User: The target is a thioredoxin domain-containing protein from Betaproteobacteria, possibly just one domain of it, and the binder is a 68-residue minibinder.

Target: MSNRLMSNLLVACLCAEWCDTCRKYRPDFVALGQEFSQHRFVWIDIEDQGDLVIDIEIENFPTLLVAQGSRLLFAGTMLPHIGHLRRLLQTLDESAVPQVGELSPVELAAFHTLAAQLDRGKA

Starting binder: SKRDMFNIQIFRLFLKALPESEDPLNEARRFYAKFLRVSYDPNNPVDRELLRLIDEVLKIAEEAAAAQ

Backbone model:
Amino acid sequence: MSNRLMSNLLVACLCAEWCDTCRKYRPDFVALGQEFSQHRFVWIDIEDQGDLVIDIEIENFPTLLVAQGSRLLFAGTMLPHIGHLRRLLQTLDESAVPQVGELSPVELAAFHTLAAQLDRGKA
Amino acid sequence: SKRDMFNIQIFRLFLKALPESEDPLNEARRFYAKFLRVSYDPNNPVDRELLRLIDEVLKIAEEAAAAQ
């Protein structure tokens, strides 16, 4: 079972430092990244790194992006309890249906662009 | 502009979070300082209006804190 887990996923969290929920979530996000060291966890402050997320429509925090290369696996708001992200990462496989909710084609394109930009930064 | 729409979005998210903050005055000051550093363009009338609104929020928070 663990051998079927995906590796080298991009896991990005979009947040703001003036948001109490974000400040509480960040330590858990960092710890989860240490637990899933096969993935790349990226914390994005929407003001400091605004150019990266300028096209993303954010309704609430945290906003998560999980991608494998150019393939989106999750995009949107997630409840601010780290167990939800942990469960997502534990259950994803190559056949998973992307969890992108009610995003419009324009919103989806913005997340695809972000994923591509973050991937190029790695390379 | 794309930057204008983004800044307006950030401001609305900030305003939504502020009432739930444990220390709204500190958060308003923090947001004010960061907006000036990261987003503010003095030649952009949208940014000038957002700064004016942030300043009003800060004044209100300061007055509330002083009344305690």
């Amino acid at each position: 079972m663990s051998n079927r887990l995906m590796s080298n996923l991009l896991v990005a969290c979009l947040c703001a430092e003036w948001c109490d929920t974000c400040r509480k979530y960040r330590p858990d996000f960092v710890a989860l990244g240490q637990e899933f060291s096969q993935h790349r966890f990226v914390w994005i402050d929407i003001e400091d790194q605004g150019d990266l997320v300028i096209d993303i429509e954010i309704e609430n925090f945290p906003t998560l992006l999980v991608a494998q290369g150019s393939r989106l696996l999750f995009a949107g708001t997630m409840l601010p309890h780290i167990g939800h992200l942990r469960r997502l990462l534990q259950t994803l496989d190559e056949s998973a249906v992307p969890q992108v909710g009610e995003l419009s084609p324009v919103e989806l394109a913005a997340f695809h662009t972000l994923a591509a930009q973050l991937d190029r930064g790695k390379a | 502009s794309k930057r204008d729409m983004f800044n307006i979005q950030i401001f609305r998210l900030f305003l939504k979070a502020l009432p739930e903050s444990e220390d709204p005055l500190n958060e308003a000051r923090r947001f004010y300082a960061k907006f000036l550093r990261v987003s503010y363009d003095p030649n952009n009338p949208v940014d000038r209006e957002l700064l004016r609104l942030i300043d009003e929020v800060l004044k209100i928070a300061e007055e509330a804190a002083a009344a305690q």

What is the site like?

Reply: It is largely made of loops. The target offers an aromatic ring at W18, a hydrophobic patch including I46, V53, I54, I58 and F61, and many acidic residues, among them E17, D20, D45, E47, D48 and D55. Its R23 and K24 add some positive charge. The binder meets this surface with its first two helices and the loop between them. All structures and outcomes here are computed predictions, plausible but not checked by experiment.

User: The first round mutates the binder's F to W at position 6, I to V at 10 and K to P at 34. What happens?

Reply: The variant is far inferior by the score, so the starting binder remains the working design. In helix 1, W6 keeps the hydrophobic contacts and adds target I46, but the shorter V10 only grazes target I46 and E47. P34 gives up the lysine's salt bridges to target E17, D45 and D48, and proline may also distort helix 2. That looks costly, though the three mutations cannot be separated.

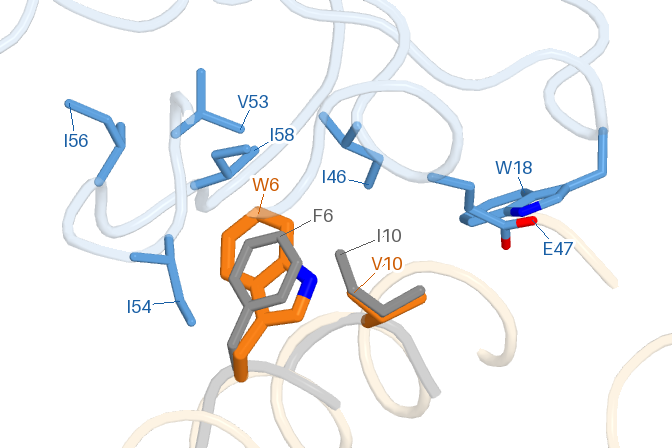
F to W at position 6 and I to V at 10 near target W18, I46, E47, V53 and I54, with old side chains gray, new ones orange and target residues blue. The close-ups each come from a single predicted structure, whose polar contacts are dashed; the discussion ignores those that don't recur across predictions.

User: What about E to P at position 22?

Reply: This is expected to hurt badly. The binder's E22, in the loop, donates or accepts a backbone hydrogen bond with target D20, whereas P22 merely brushes target D20 and R23. Proline lacks an amide hydrogen and restricts the backbone, so it may not suit this loop's shape.

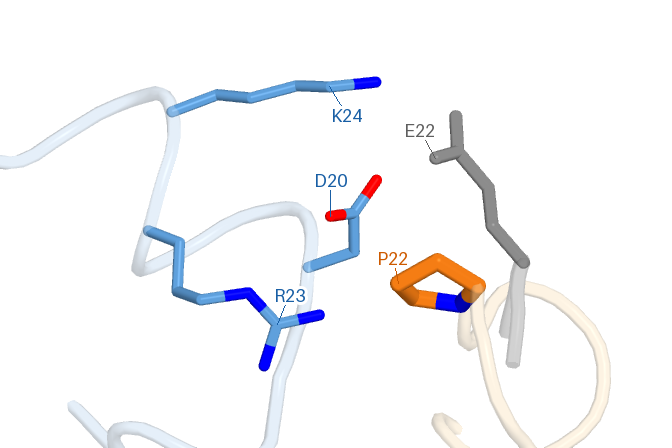
E to P at position 22, with target D20, R23 and K24.

User: And R to F at position 37?

Reply: By the score, it is much inferior. The binder's R37, in helix 2, only skims target D48, and F37 has no stable contact. Removing a positive charge near an acidic surface may matter, and some packing shifts elsewhere, but these contacts don't explain so large a drop.

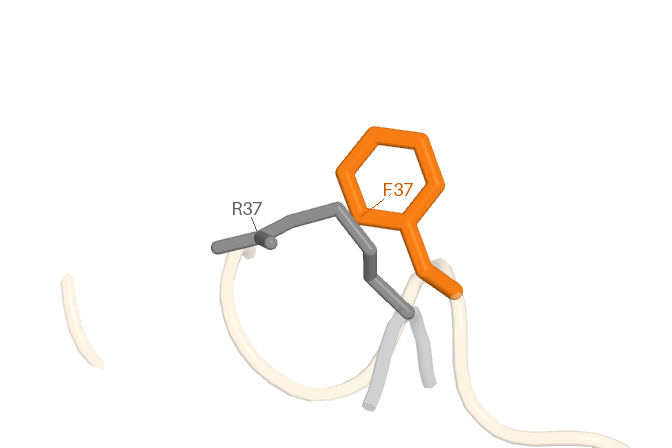
R to F at position 37, with the old binder laid onto the new pose and no target residue close enough to draw.

User: How do Q to Y at position 9, I to H at 10 and R to N at 30 fare together?

Reply: They are expected to hurt greatly, and the variant cannot be placed on the target with confidence. In the working design, Q9 hydrogen-bonds to the backbone of target I56 and I58, I10 rests against target I46 and E47, and R30 lies on target E17. Any of these replacements could be responsible.

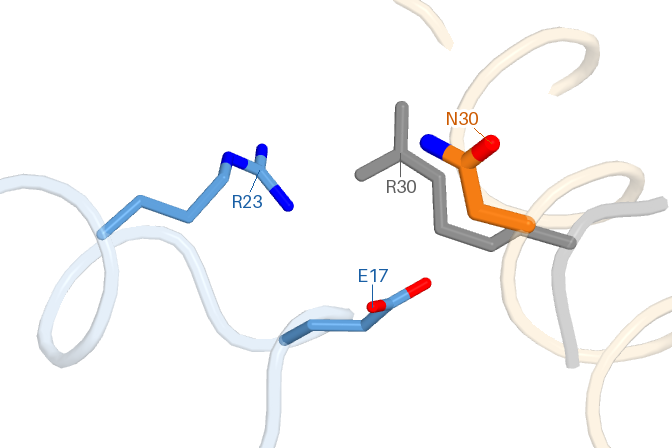
R to N at position 30, laid onto the earlier design's pose, with target E17 and R23.

User: What comes of K to L at position 2, E to K at 20 and F to V at 31?

Reply: The result is far inferior by the score, with no reliable docked arrangement. Leucine cannot make the salt bridge from binder K2 to target D55, and valine offers less surface than F31 for covering target W18. The binder's E20 has only a glancing contact with target D20. The individual effects are unknown.

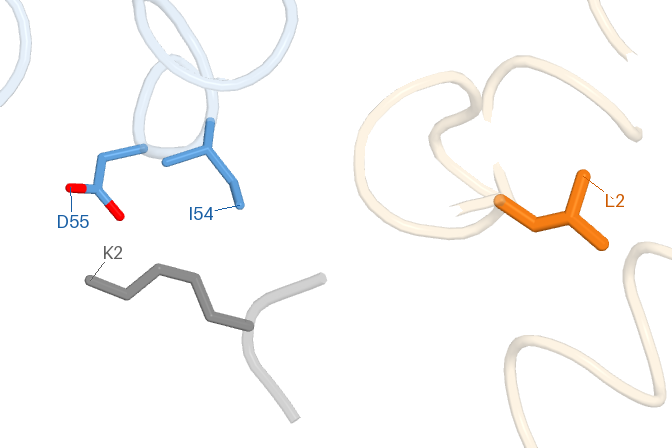
K to L at position 2, laid onto the earlier design's pose, with target I54 and D55.

User: Suppose only E to K at position 27?

Reply: Expect it to hurt a great deal. The binder's E27, in helix 2, lies against target W18 and forms a salt bridge with target R23, despite sitting near the like-charged D20. K27 instead pairs with target D20 and hydrogen-bonds to the W18 backbone. That sounds attractive, but the R23 bridge goes, as does binder R30's packing on target E17. Fixing one charge clash may upset a wider network.

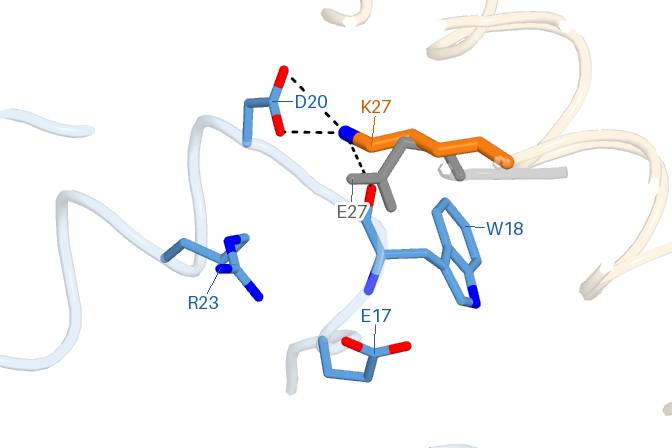
E to K at position 27, with target E17, W18, D20 and R23.

User: What does F to W at position 31 do?

Reply: It is superior by the score, and this variant becomes the working design. Both rings, in helix 2, sit against target W18, and the larger indole may cover it more fully. Nearby, binder D23 and E27 gain hydrogen bonds with target D20, and E27 reaches target C19. Helix 1 gives up some contacts, including binder R3's salt bridge to target D51, so the benefit may come from a small shift of the whole binder.

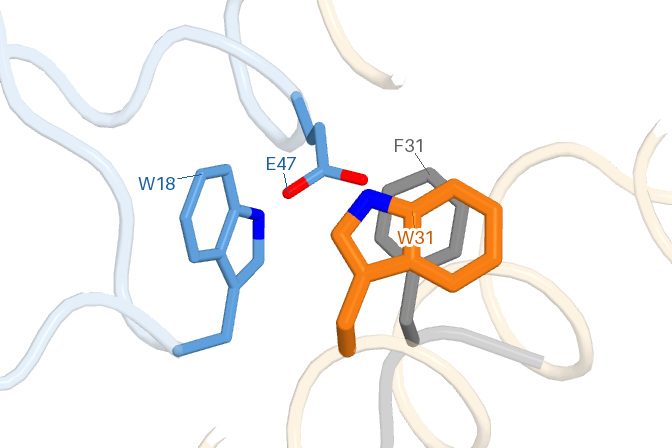
F to W at position 31, with target W18 and E47.

User: On that design, what about E to D at position 22?

Reply: The score makes it far inferior. In the working design, binder E22 now forms a salt bridge with target K24. The shorter D22 loses it and brings its charge close to target D20, although it makes a backbone hydrogen bond there. Binder S21 and D23 also lose their hydrogen bonds to D20. Glutamate's extra reach seems to matter.

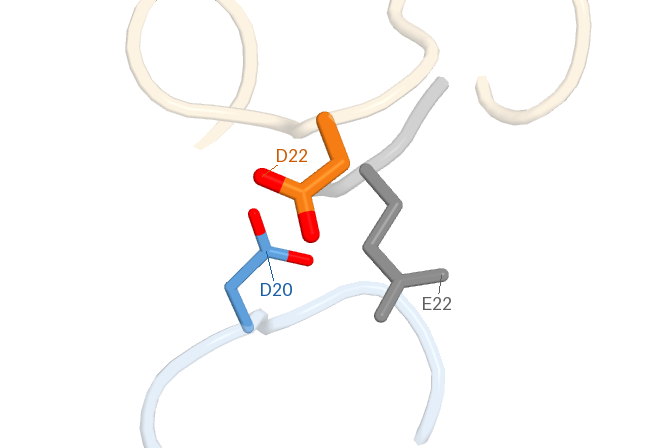
E to D at position 22, with the old binder laid onto the new pose and target D20 drawn.

User: And F to L at position 6?

Reply: The two are about level by the score, so the working design keeps F6. The binder's phenylalanine touches target G50, V53 and I54, and leucine retains G50 and I54. This part of the patch appears content with a smaller hydrophobic side chain.

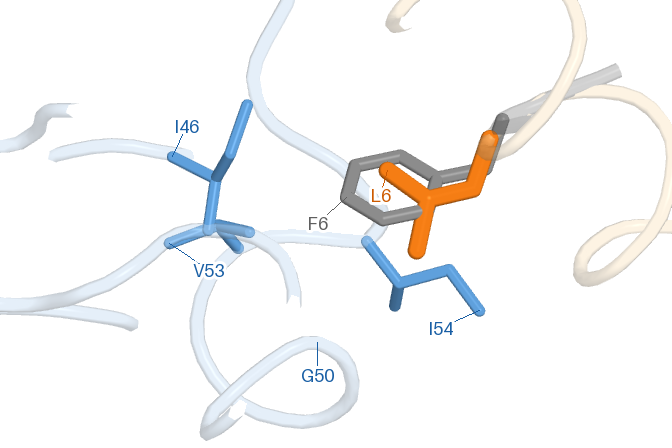
F to L at position 6, with target I46, G50, V53 and I54.

User: A round combines F to W at position 14, S to N at 21 and E to D at 22. How does it go?

Reply: The combination is expected to hurt severely. Binder W14 still lies against target W18, but N21 loses the serine's hydrogen bond to target D20, and D22 again misses target K24. Since D22 is damaging alone, it could account for the result without the other two being at fault.

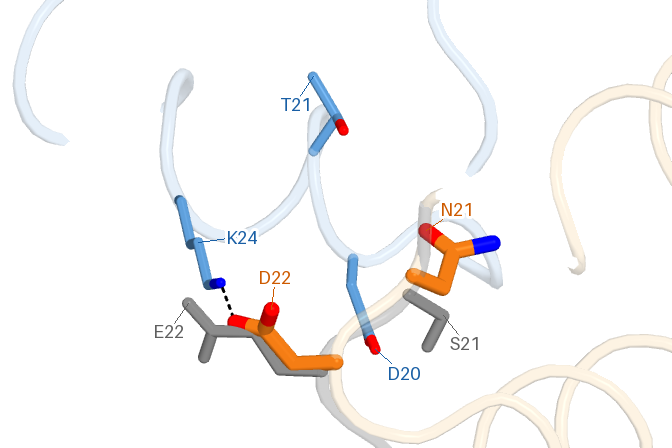
E to D at position 22 and S to N at 21, with target D20, T21 and K24.

User: What about F to L at position 6, W to F at 31 and L to K at 53?

Reply: This set is expected to help, and all three mutations enter the working design. Binder L6 lies against target G50 and I54, and F31 still meets target W18. Binder position 53, in helix 3, has no lasting target contact as either residue. Elsewhere, binder A17 gains packing on target W18, while R30 and Q9 gain hydrogen bonds to the backbone of target W18 and I56, respectively.

L6 alone was neutral, and F31 undoes an earlier gain, so it is tempting to credit K53, perhaps through its charge or the binder's fold. It is never tried alone, however, so the credit belongs to the combination.

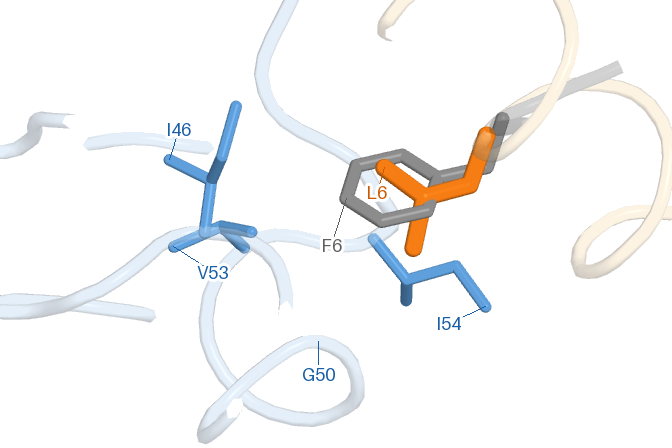
F to L at position 6, with target I46, G50, V53 and I54.

User: How about K to E at position 2, K to R at 16 and D to Q at 23?

Reply: That variant is much inferior by the score, and its placement is uncertain. Binder E2 would put a negative charge where lysine pairs with target D55, a plausible source of trouble. The round also replaces binder K16, which hydrogen-bonds to the target's E59 backbone, and binder D23, which hardly reaches target D20, so the cause stays open.

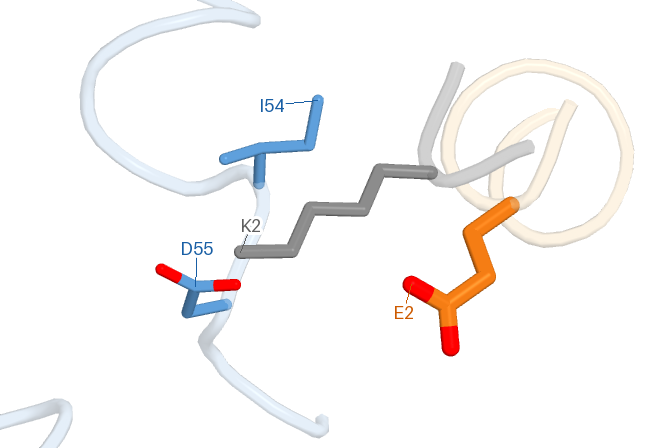
K to E at position 2, laid onto the earlier design's pose, with target I54 and D55.

User: What happens with K to R at position 34?

Reply: It is expected to hurt. Binder R34 keeps the lysine's salt bridges to target E17, D45 and D48 and even adds one to E47, so the contacts don't explain the decline. Lysine's compact charged tip may simply fit this acidic cluster better than a broad guanidinium group.

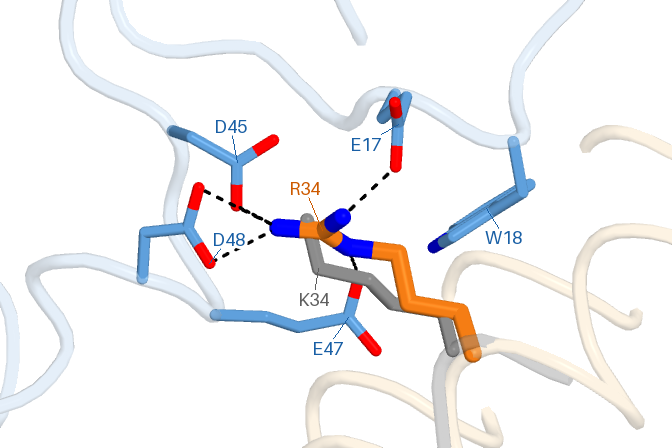
K to R at position 34, with target E17, W18, D45, E47 and D48.

User: And K to V at position 2, S to H at 21 and R to M at 30?

Reply: Together they are far inferior by the score. All three still touch the target, but their polar links disappear. Binder V2 loses the salt bridge to target D55, and H21 loses the hydrogen bond to target D20. M30 lacks the arginine's bridge to target D20 and its hydrogen bond to the W18 backbone. Packing alone seems a poor substitute, though no single loss is isolated.

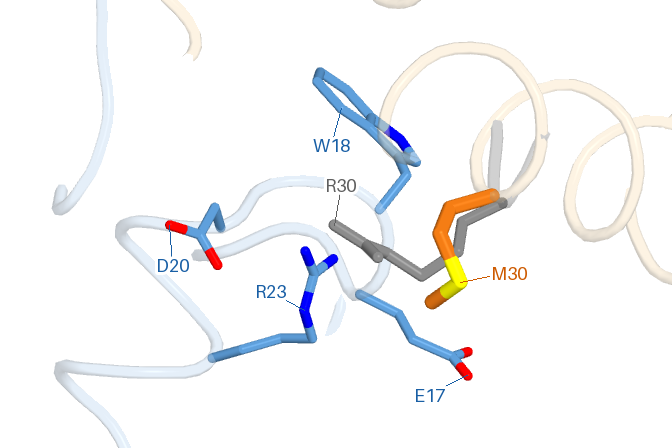
R to M at position 30, with target E17, W18, D20 and R23.

User: What of L to E at position 13, E to L at 27 and F to Y at 35?

Reply: A large drop is expected, so these hurt as a set. Binder L13 nestles against target I58 and F61, whereas E13 loses F61 and lies against I58 and the acidic E59, probably an unfavorable setting for a carboxylate. Binder L27 keeps target W18 but loses D20, and position 35 only brushes target E47 either way. E13 is a reasonable but unproven suspect.

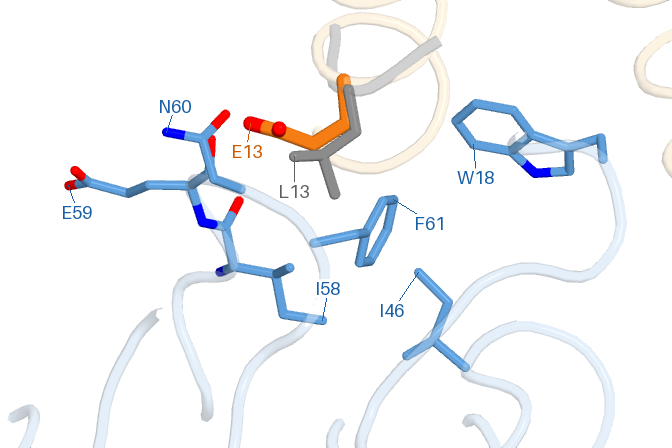
L to E at position 13, with target W18, I46, I58, E59, N60 and F61.

User: Consider F to L at position 14, E to D at 22 and D to E at 23.

Reply: By the score the variant is far inferior, and no dependable complex emerges. Each mutation looks conservative, yet binder L14 removes an aromatic partner of target W18, and D22 shortens the side chain that reaches target K24, which already hurt alone. Binder D23 has little contact to lose.

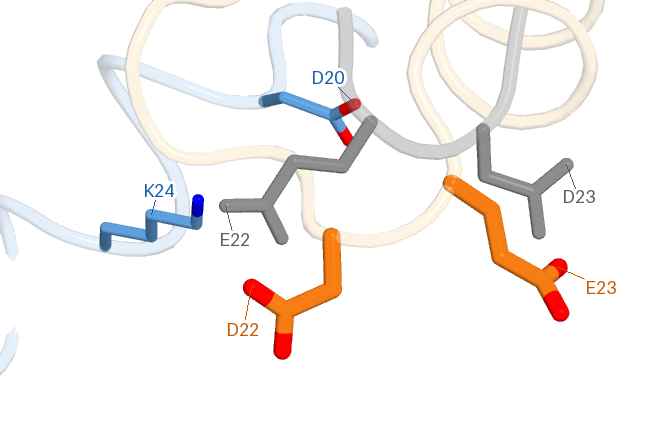
E to D at position 22 and D to E at 23, laid onto the earlier design's pose, with target D20 and K24.

User: And S to K at position 21, R to L at 30 and R to W at 37?

Reply: These are expected to hurt heavily, and the model finds no convincing placement. In the working design, binder S21 and R30 both engage target D20, and R37 now forms a salt bridge with target E17. Losing both arginines against an acidic surface is a likely cost, but the blame cannot be divided.

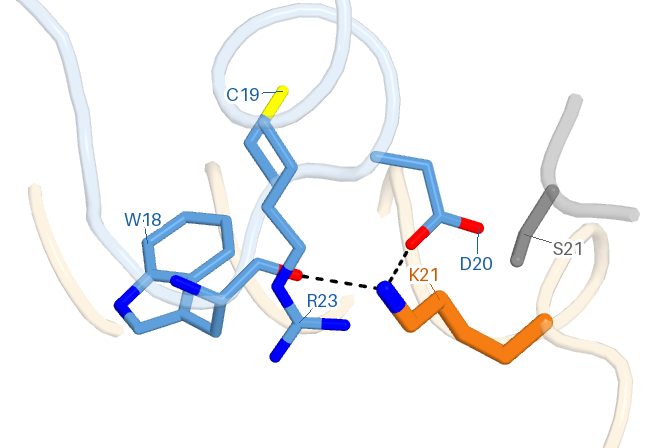
S to K at position 21, with target W18, C19, D20 and R23.

User: Which design is best overall?

Reply: The one from round 11, which is far superior to the start by the score and has a confidently predicted interface. With position 31 back to F, it differs from the start only by F to L at position 6 and L to K at 53.

Final binder: SKRDMLNIQIFRLFLKALPESEDPLNEARRFYAKFLRVSYDPNNPVDRELLRKIDEVLKIAEEAAAAQ

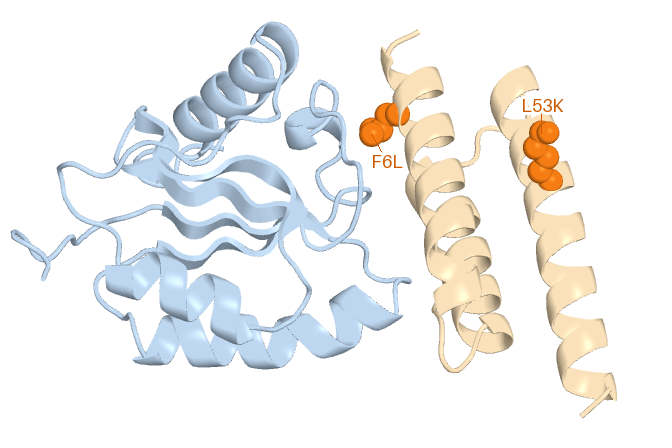
The whole final complex, with the target pale blue, the binder pale orange and side chains that differ from the start as orange spheres.

User: So what does this target want from a binder?

Reply: The predictions favor a hydrophobic core framed by precisely placed polar groups. Binder L6, I10 and L13 cover the patch formed by target I46, I54, I58 and F61, with F also acceptable at position 6. Binder F14, A17 and an aromatic at 31 surround target W18.

Around that core, the favored design pairs binder K2 with target D55, R30 with D20, R37 with E17, and K34 with E17, D45 and D48. Binder Q9 and K16 hydrogen-bond to the target's backbone, S21 to target D20, and E22 reaches target K24. It also carries K53, away from the interface.

Single mutations argue against P or D at binder position 22, K at 27, R at 34 and F at 37. Combined mutations suggest, less firmly, avoiding acids at 2 and 13, proline in helix 2, and nonpolar replacements for the residues that pair with the target's acids. Side-chain length and shape appear to matter here as much as charge.